The target is a Rieske domain-containing protein from Cytophagales.

Target sequence: MAWHKLFNSSAEAKAAIPLTKAKLFIIDGQRICLAQTAAGFFAVDDECPHLGESLSKGTTNYLNEVVCPWHNYRYNLNNGAECKYRTRSVKTYSIKEEAAGLYIEV

Starting nanobody, numbered sequentially along the chain: QVQLQESGGGLVQPGGSLRLSCAASGFTFSSAPMYWVRQAPEKGLEWVSTIRSRGGTPYYKDSVKGRFTVSRDNAKNTLYLQMNSLKPEDAAQYYCAKEKSSVIFVEGNLADYFYRGQGTQVTVSS

Here is the predicted structure of the unmutated complex.
């Protein structure tokens, strides 16, 4: 596992990934959904555990969840748990915000 | 320096098949994730498929899932794309690609993220 720089500043990150939105990154060949909520930036695997829809096509909500756009399955961005525990959890990735920018551990 | 050479493009009818190949050199192929990207006339570069260096299921753009299969032969430093059930919307210049750095923003300008070869043209005509 290694740290990768996503953005050079918080301002750049917020411009690329607006509040309530998620965007797709490929990091060392891995598809990762990077999302913003009021609590900050979070990262999960892009594949919805339910039926494989792209989570980065979805939105985030005030409960700190990413919402899959196909069947509205919701995943906690801190621990990856599905809100009703119907699926496996989605894998989460550590994000850190520093003076030099925003980073992800993959 | 990274060198990528695509081949195998051509003209096919809708429903036809093509197999693209990419010869790679100038980097440790077996350690690098590899990509197929494409560009239709007057459009930007579009991601098609990713295959990781070892293990894991390859990734595909939704519109090609079930029709395209990416594979690699690390002993031959070669990347492949089997394209079946081709549609007119698949017509494009196809590029074998290697990431310039470990992070790719998919909605960004993909030309900025990849080394590419000259490409190989896939034409699907009715």
């Amino acid at each position: 596992m290694a740290w990768h720089k996503l953005f050079n500043s918080s301002a750049e990150a917020k411009a690329a990934i607006p509040l309530t939105k998620a965007k797709l990154f490929i990091i060392d060949g891995q598809r990762i959904c990077l999302a913003q909520t009021a609590a900050g930036f979070f990262a999960v695997d892009d594949e919805c555990p339910h039926l494989g829809e792209s989570l980065s096509k979805g939105t985030t909500n005030y409960l700190n969840e990413v919402v899959c756009p196909w069947h509205n399955y919701r995943y906690n961005l801190n621990n990856g748990a599905e809100c009703k525990y119907r699926t496996r959890s989605v894998k989460t990735y550590s994000i850190k915000e520093e003076a030099a920018g925003l980073y992800i551990e993959v | 320096q990274v060198q990528l050479q695509e081949s195998g493009g051509g003209l096919v009818q809708p429903g036809g098949s093509l197999r693209l190949s990419c010869a790679a050199s100038g980097f440790t192929f077996s350690s690098a994730p590899m990509y197929w990207v494409r560009q239709a006339p007057e459009k930007g570069l579009e991601w098609v498929s990713t295959i990781r260096s070892r293990g894991g299921t390859p990734y595909y753009k939704d519109s090609v899932k079930g029709r395209f299969t990416v594979s690699r032969d690390n002993a031959k430093n070669t990347l492949y794309l089997q394209m079946n059930s081709l549609k007119p919307e698949d017509a494009a210049q196809y590029y074998c690609a290697k990431e310039k750095s470990s992070v790719i923003f998919v909605e960004g300008n993909l030309a900025d993220y990849f080394y590419r070869g000259q490409g190989t043209q896939v034409t699907v005509s009715s």

Every complex described here is a computed model, so the binding outcomes are predictions rather than measurements.

## Trial 1: S102P, I104R, F105E

With S102P, I104R and F105E in CDR3, the nanobody is predicted to bind much more weakly. Originally, its S102 and I104 make backbone hydrogen bonds with target D28 and I26, while its F105 rests against target A16, K23 and F25. The variant has no reliable pose, plausibly because charged side chains suit this largely hydrophobic surface poorly. The starting design remains the template, the best design so far, on which each new trial builds.

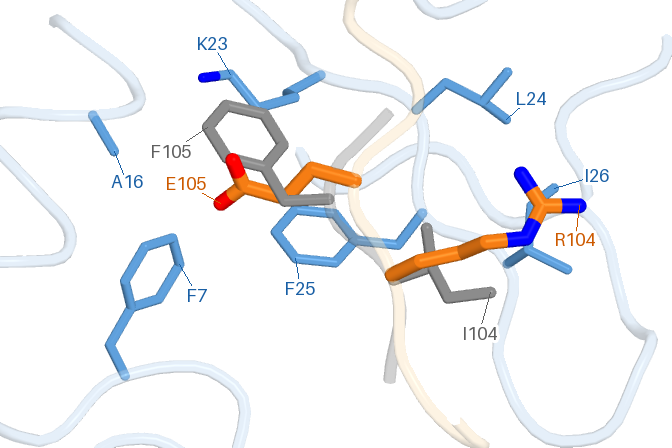
F105E and I104R near target K23, F25 and I26, with old side chains gray, new ones orange and target residues blue. Only one of the repeated predictions is pictured each time, with dashes for its possible hydrogen bonds; the discussion ignores those that don't recur across predictions.

## Trial 2: V103W, F105W

V103W and F105W together give much weaker predicted binding. The template's V103 nestles among target H4, L6, F25 and I27, and its F105 also touches F25. Tryptophans preserve the hydrophobic character but may be too bulky here, and the modeled complex becomes uncertain.

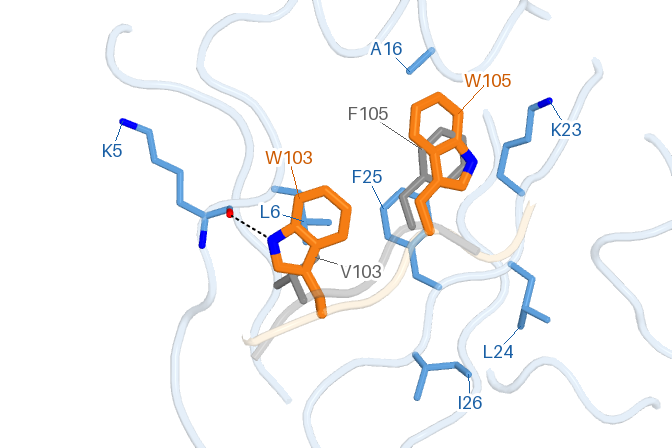
V103W and F105W beside target L6, A16, K23 and F25.

## Trial 3: I104P, F105Y, E107T

The variant carrying I104P, F105Y and E107T is predicted to bind far more weakly. Its placement is unresolved, but the old contacts suggest reasons. Proline lacks the amide hydrogen that binder position 104 may need to pair with target I26, and threonine cannot replace the salt bridge from binder E107 to target K23.

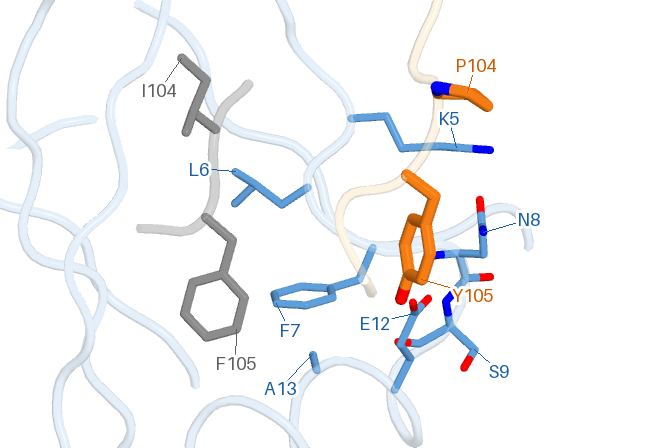
F105Y and I104P, overlaid on the template's pose, with target L6, F7 and E12.

## Trial 4: Y35R, S102T, V103W

Combining Y35R, S102T and V103W sharply weakens predicted binding. In the template, Y35 of CDR1 lies against target I26, and S102 and V103 both touch target H4. A charge beside I26 or crowding near H4 could be responsible, though there is no dependable pose to check.

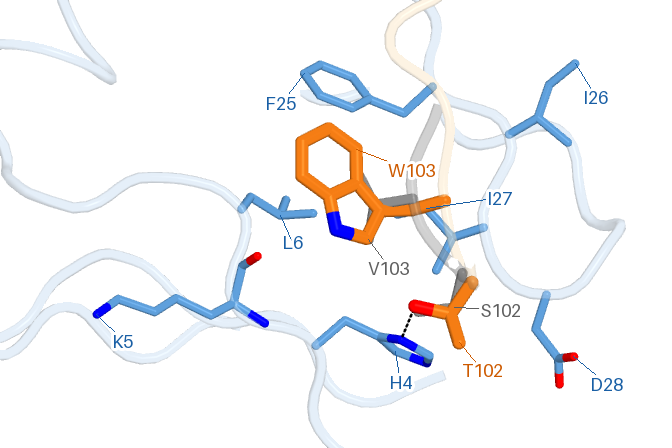
V103W and S102T near target H4, F25, I27 and D28.

## Trial 5: P33N, E99P, S102P

With P33N, E99P and S102P, the nanobody is predicted to bind more tightly. All of these substitutions sit around target D28. Binder N33 hydrogen-bonds to its side chain and backbone, where P33 only touched it, and P99 removes a negative charge that lay close to it. Binder P102 gives up serine's hydrogen bond to target H4, but rests against H4 and D28 and keeps the backbone bond to D28.

Less repulsion, new hydrogen bonds and a stiffer loop could each contribute. This variant becomes the template.

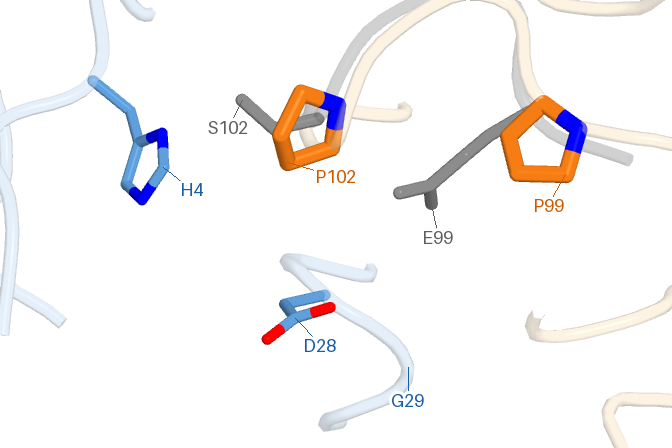
S102P and E99P beside target H4, D28 and G29.

## Trial 6: Y59W, V103L, I104Y

Predicted binding is much weaker after Y59W, V103L and I104Y. The template's Y59, in CDR2, lies against target Q30 and R31, while its V103 and I104 follow the target strand at F25 and I26. Each replacement is larger and may crowd the interface, but the variant finds no convincing position.

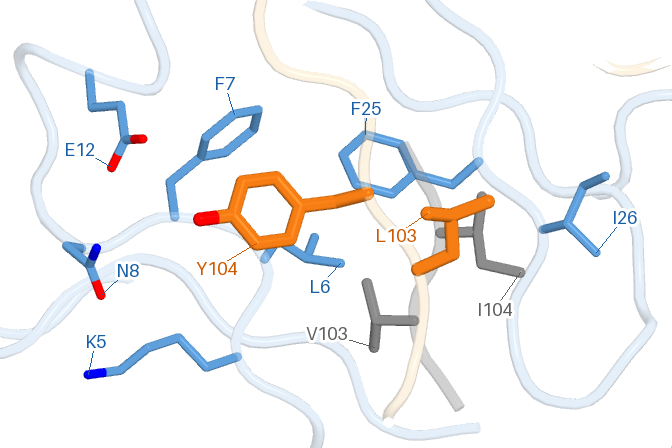
V103L and I104Y, overlaid on the template's pose, near target L6, F25 and I26.

## Trial 7: N33L, P102G, F105P

N33L, P102G and F105P yield a design expected to bind far more weakly. Leucine cannot make the side-chain hydrogen bonds that binder N33 offers target D28, glycine loosens CDR3, and F105P removes a ring that touches target F7, A16, K23 and F25. Any of these might explain why no clear binding mode emerges.

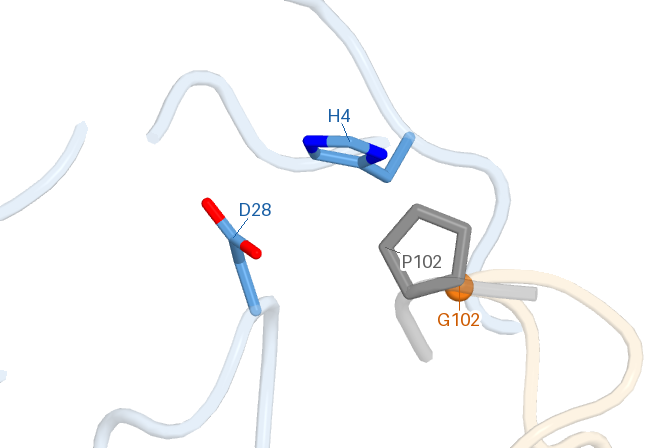
P102G, overlaid on the template's pose, beside target H4 and D28.

## Trial 8: S101G

The single substitution S101G is predicted to tighten binding. Neither serine nor glycine at this CDR3 position keeps steady contact with the target. Elsewhere, binder Y59 gains a hydrogen bond to the backbone of target G29, and binder N33 loses one to target D28. Glycine may let the loop turn more comfortably, though the contacts alone do not explain the gain. G101 joins the template.

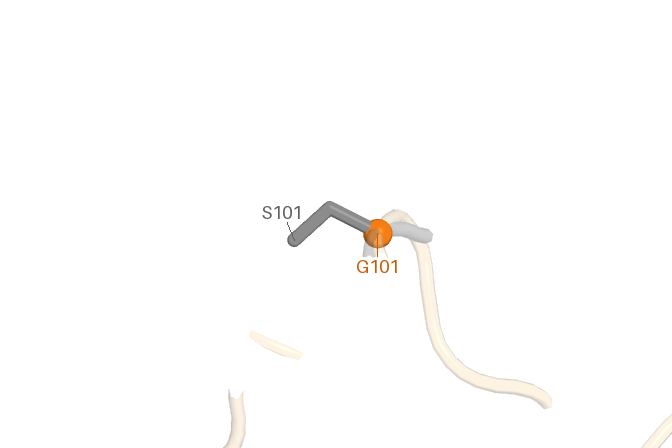
S101G, with no target residue close enough to be drawn.

## Trial 9: I104V, D112E

Adding I104V and D112E gives a nanobody predicted to bind more tightly. Its V104 retains the backbone hydrogen bond with target I26 but drops isoleucine's packing there, and its Y59 now touches I26. Binder position 112 has no lasting target contact before or after. The smaller valine may make room for Y59, but the substitutions are not tested separately, and both enter the template.

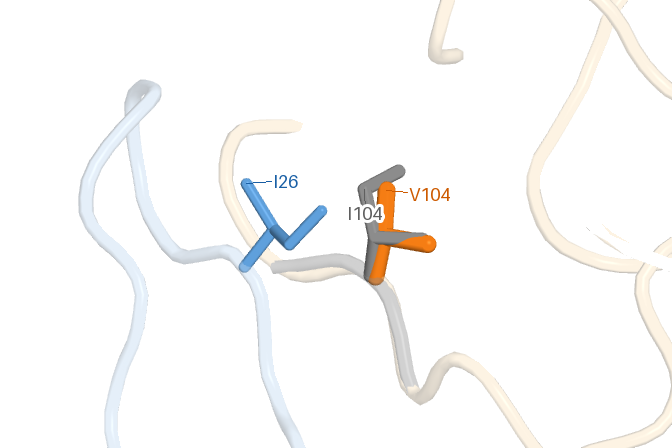
I104V next to target I26.

## Trial 10: P102T, V103Y

P102T with V103Y makes predicted binding much weaker. Threonine replaces the proline ring that meets target H4 and D28, and tyrosine must fit where valine sits among target H4, L6, F25 and I27. Crowding is a reasonable guess, although the new pose is too uncertain to show it.

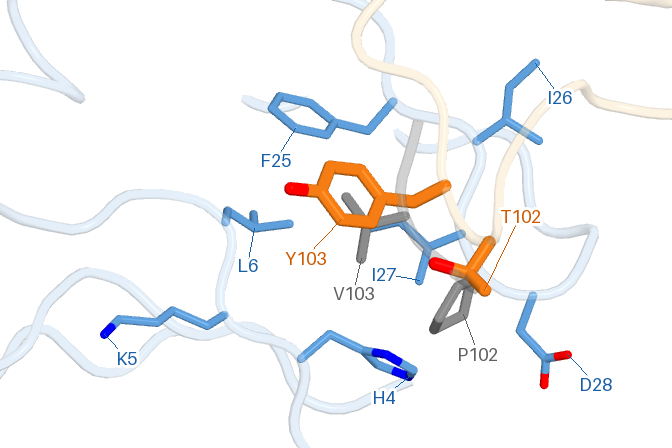
V103Y and P102T near target H4, L6, F25 and D28.

## Trial 11: P102G

With P102G alone, the design is predicted to bind much more weakly. The template's P102 leans on target H4 and D28 and bonds to the D28 backbone, whereas the variant has no well-defined pose. Glycine offers no side chain to H4 and, directly after binder G101, probably leaves the loop too flexible.

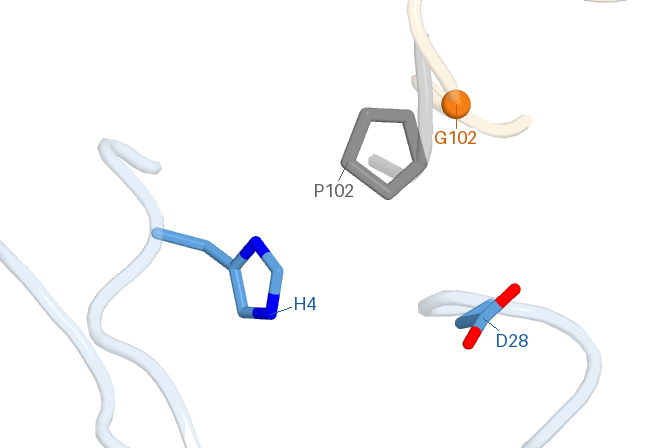
P102G, laid onto the template's pose, with target H4 and D28.

## Trial 12: Y59T, E107W

The pair Y59T and E107W is predicted to weaken binding greatly. Binder T59 still touches target R31, but loses tyrosine's contact with target I26 and its hydrogen bond to the G29 backbone. Binder W107 lies against target K23 without the salt bridge. Both positions lose a polar interaction, which a regained hydrogen bond from binder N33 to target D28 apparently cannot offset.

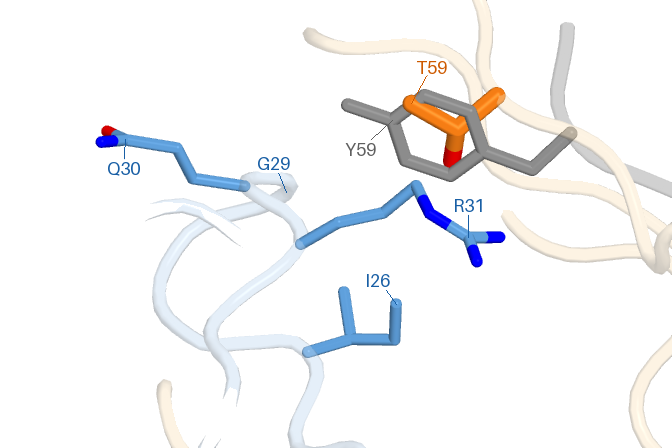
Y59T near target I26, G29, Q30 and R31.

## Trial 13: Y59Q, P102E, V104L

Much weaker binding is predicted for Y59Q, P102E and V104L. Binder Q59 only grazes target G29 and R31, and binder E102 keeps its backbone bond but puts a negative charge near target D28. These likely costs seem to outweigh new packing between binder L104 and target I26, and a new salt bridge from binder R54 to D28.

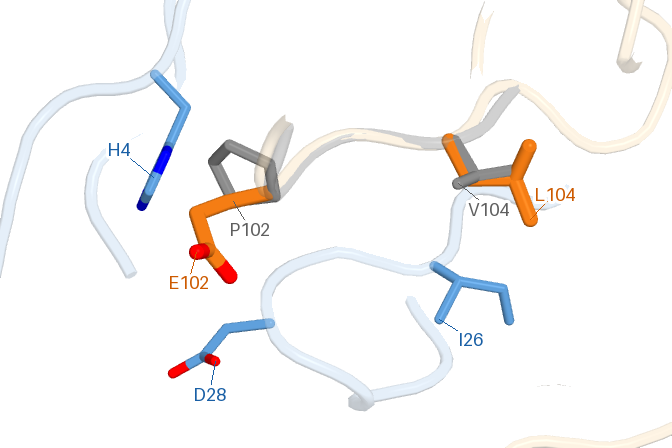
P102E and V104L beside target H4, I26 and D28.

## Trial 14: V103L

The V103L variant is predicted to bind more weakly. Leucine still meets target L6, F25 and I27 but loses valine's contact with target H4. The site appears to prefer a compact, beta-branched side chain, which also favors the extended backbone needed for strand pairing.

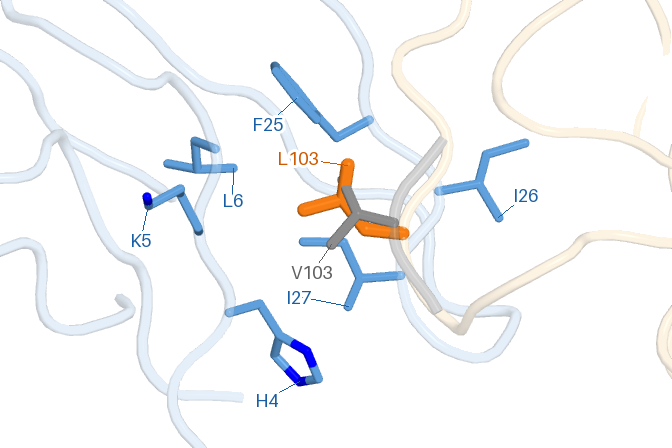
V103L among target H4, L6, F25 and I27.

## Trial 15: V106Y

On its own, V106Y leads to far weaker predicted binding. Tyrosine keeps the backbone hydrogen bond and packing with target L24, but loses valine's contact with target I26. Binder W47 and Y59 also come away from I26, and Y59 loses its bond to target G29. The large ring seems to pry apart the cluster around I26.

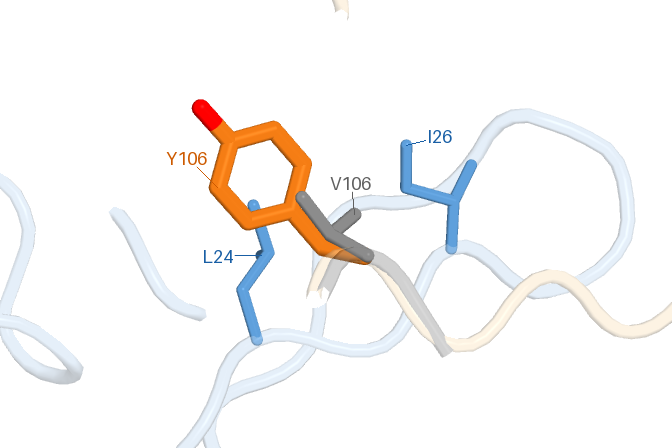
V106Y beside target L24 and I26.

## Trial 16: F105L

With F105L, the nanobody is predicted to bind about as tightly as the template. Leucine keeps contact with target F7 and F25 while giving up A16 and K23, suggesting that hydrophobic contact with those aromatic residues matters more than having a ring of its own. The template keeps F105.

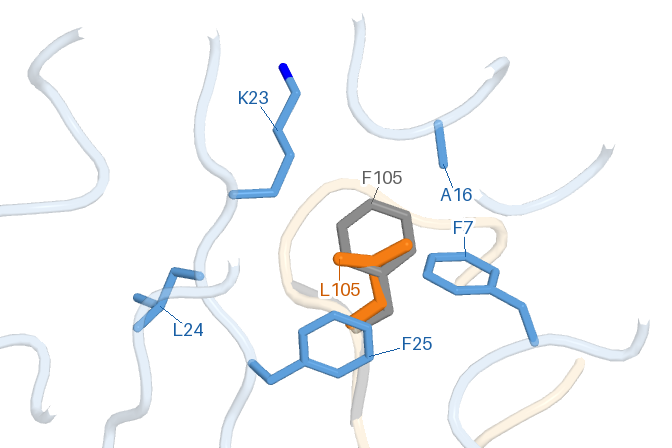
F105L near target F7, A16, K23 and F25.

## Trial 17: P102F, F105K

Introducing P102F and F105K weakens predicted binding by a wide margin. Phenylalanine adds bulk where proline meets target H4 and D28, and lysine brings a positive charge toward target F7, F25 and the likewise positive K23. Either could disrupt the fit, and the variant cannot be placed with confidence.

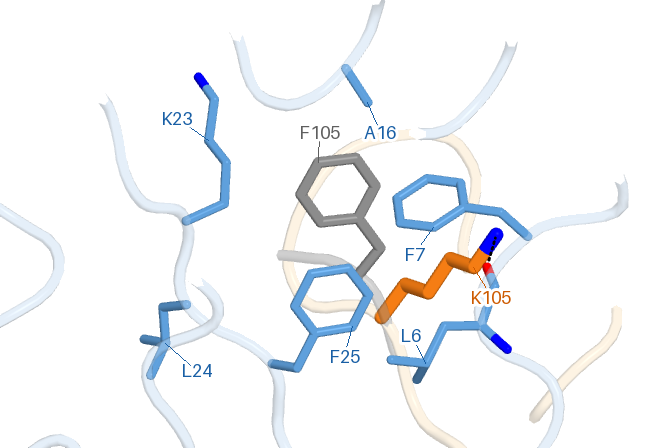
F105K near target F7, A16, K23 and F25.

## Trial 18: R52Y, Y59F

R52Y and Y59F in CDR2 give a design predicted to bind more weakly. Binder Y52 touches target G29 as arginine does. Binder F59, lacking the hydroxyl, loses the hydrogen bond to the G29 backbone and trades target I26 for L24, while binder W47 also leaves I26. This hints that the hydroxyl is useful, although R52Y may share the blame.

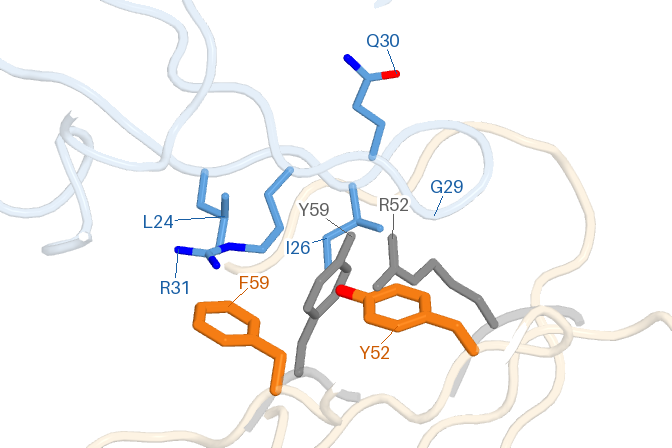
Y59F and R52Y near target L24, I26, G29 and R31.

## Trial 19: P102A, E107D

P102A and E107D leave predicted binding essentially unchanged. Binder A102 no longer packs against target D28, but keeps the backbone bond to it and still touches target H4. Binder D107 preserves the salt bridge to target K23. A small side chain and a shorter acid appear sufficient, and the template stays as it is.

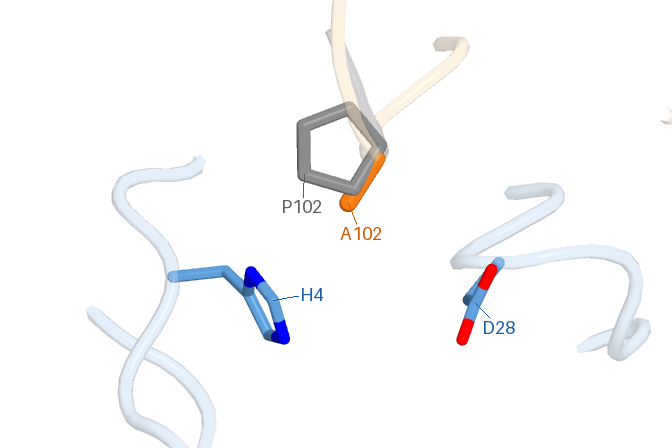
P102A beside target H4 and D28.

## The final design and what the target wants

The best design comes from trial 9 and carries P33N, E99P, S101G, S102P, I104V and D112E. Its modeled interface is confident, and it is predicted to bind much more tightly than the starting nanobody.

Final sequence: QVQLQESGGGLVQPGGSLRLSCAASGFTFSSANMYWVRQAPEKGLEWVSTIRSRGGTPYYKDSVKGRFTVSRDNAKNTLYLQMNSLKPEDAAQYYCAKPKGPVVFVEGNLAEYFYRGQGTQVTVSS

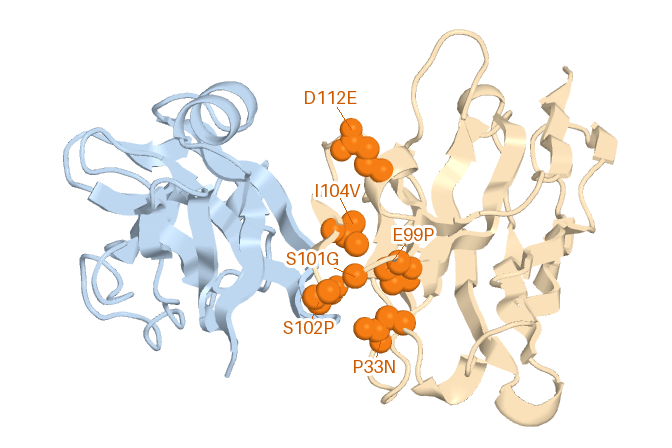
The final complex, with the target pale blue, the binder pale orange and side chains that differ from the start as orange spheres.

The predictions favor a CDR3 that runs alongside the target's strand, with the backbones of binder positions 102, 104 and 106 bonding to target D28, I26 and L24. Compact side chains suit this stretch: proline at 102, with alanine apparently tolerated, and valine at 103, 104 and 106. Binder position 105 wants a hydrophobic residue, phenylalanine or leucine, against target F7 and F25, and position 107 an acid facing target K23.

Outside CDR3, the favored design gathers Y35, W47 and Y59 around target I26, with Y59 also hydrogen-bonding to target G29 and binder D62 pairing with target K57.

The clearest things to avoid in the binder are glycine at 102, leucine at 103 and tyrosine at 106, each predicted to weaken binding on its own. Combined substitutions also argue, less directly, against aromatics at 103, charges at 104 or 105, replacing Y59, and acidic side chains near target D28.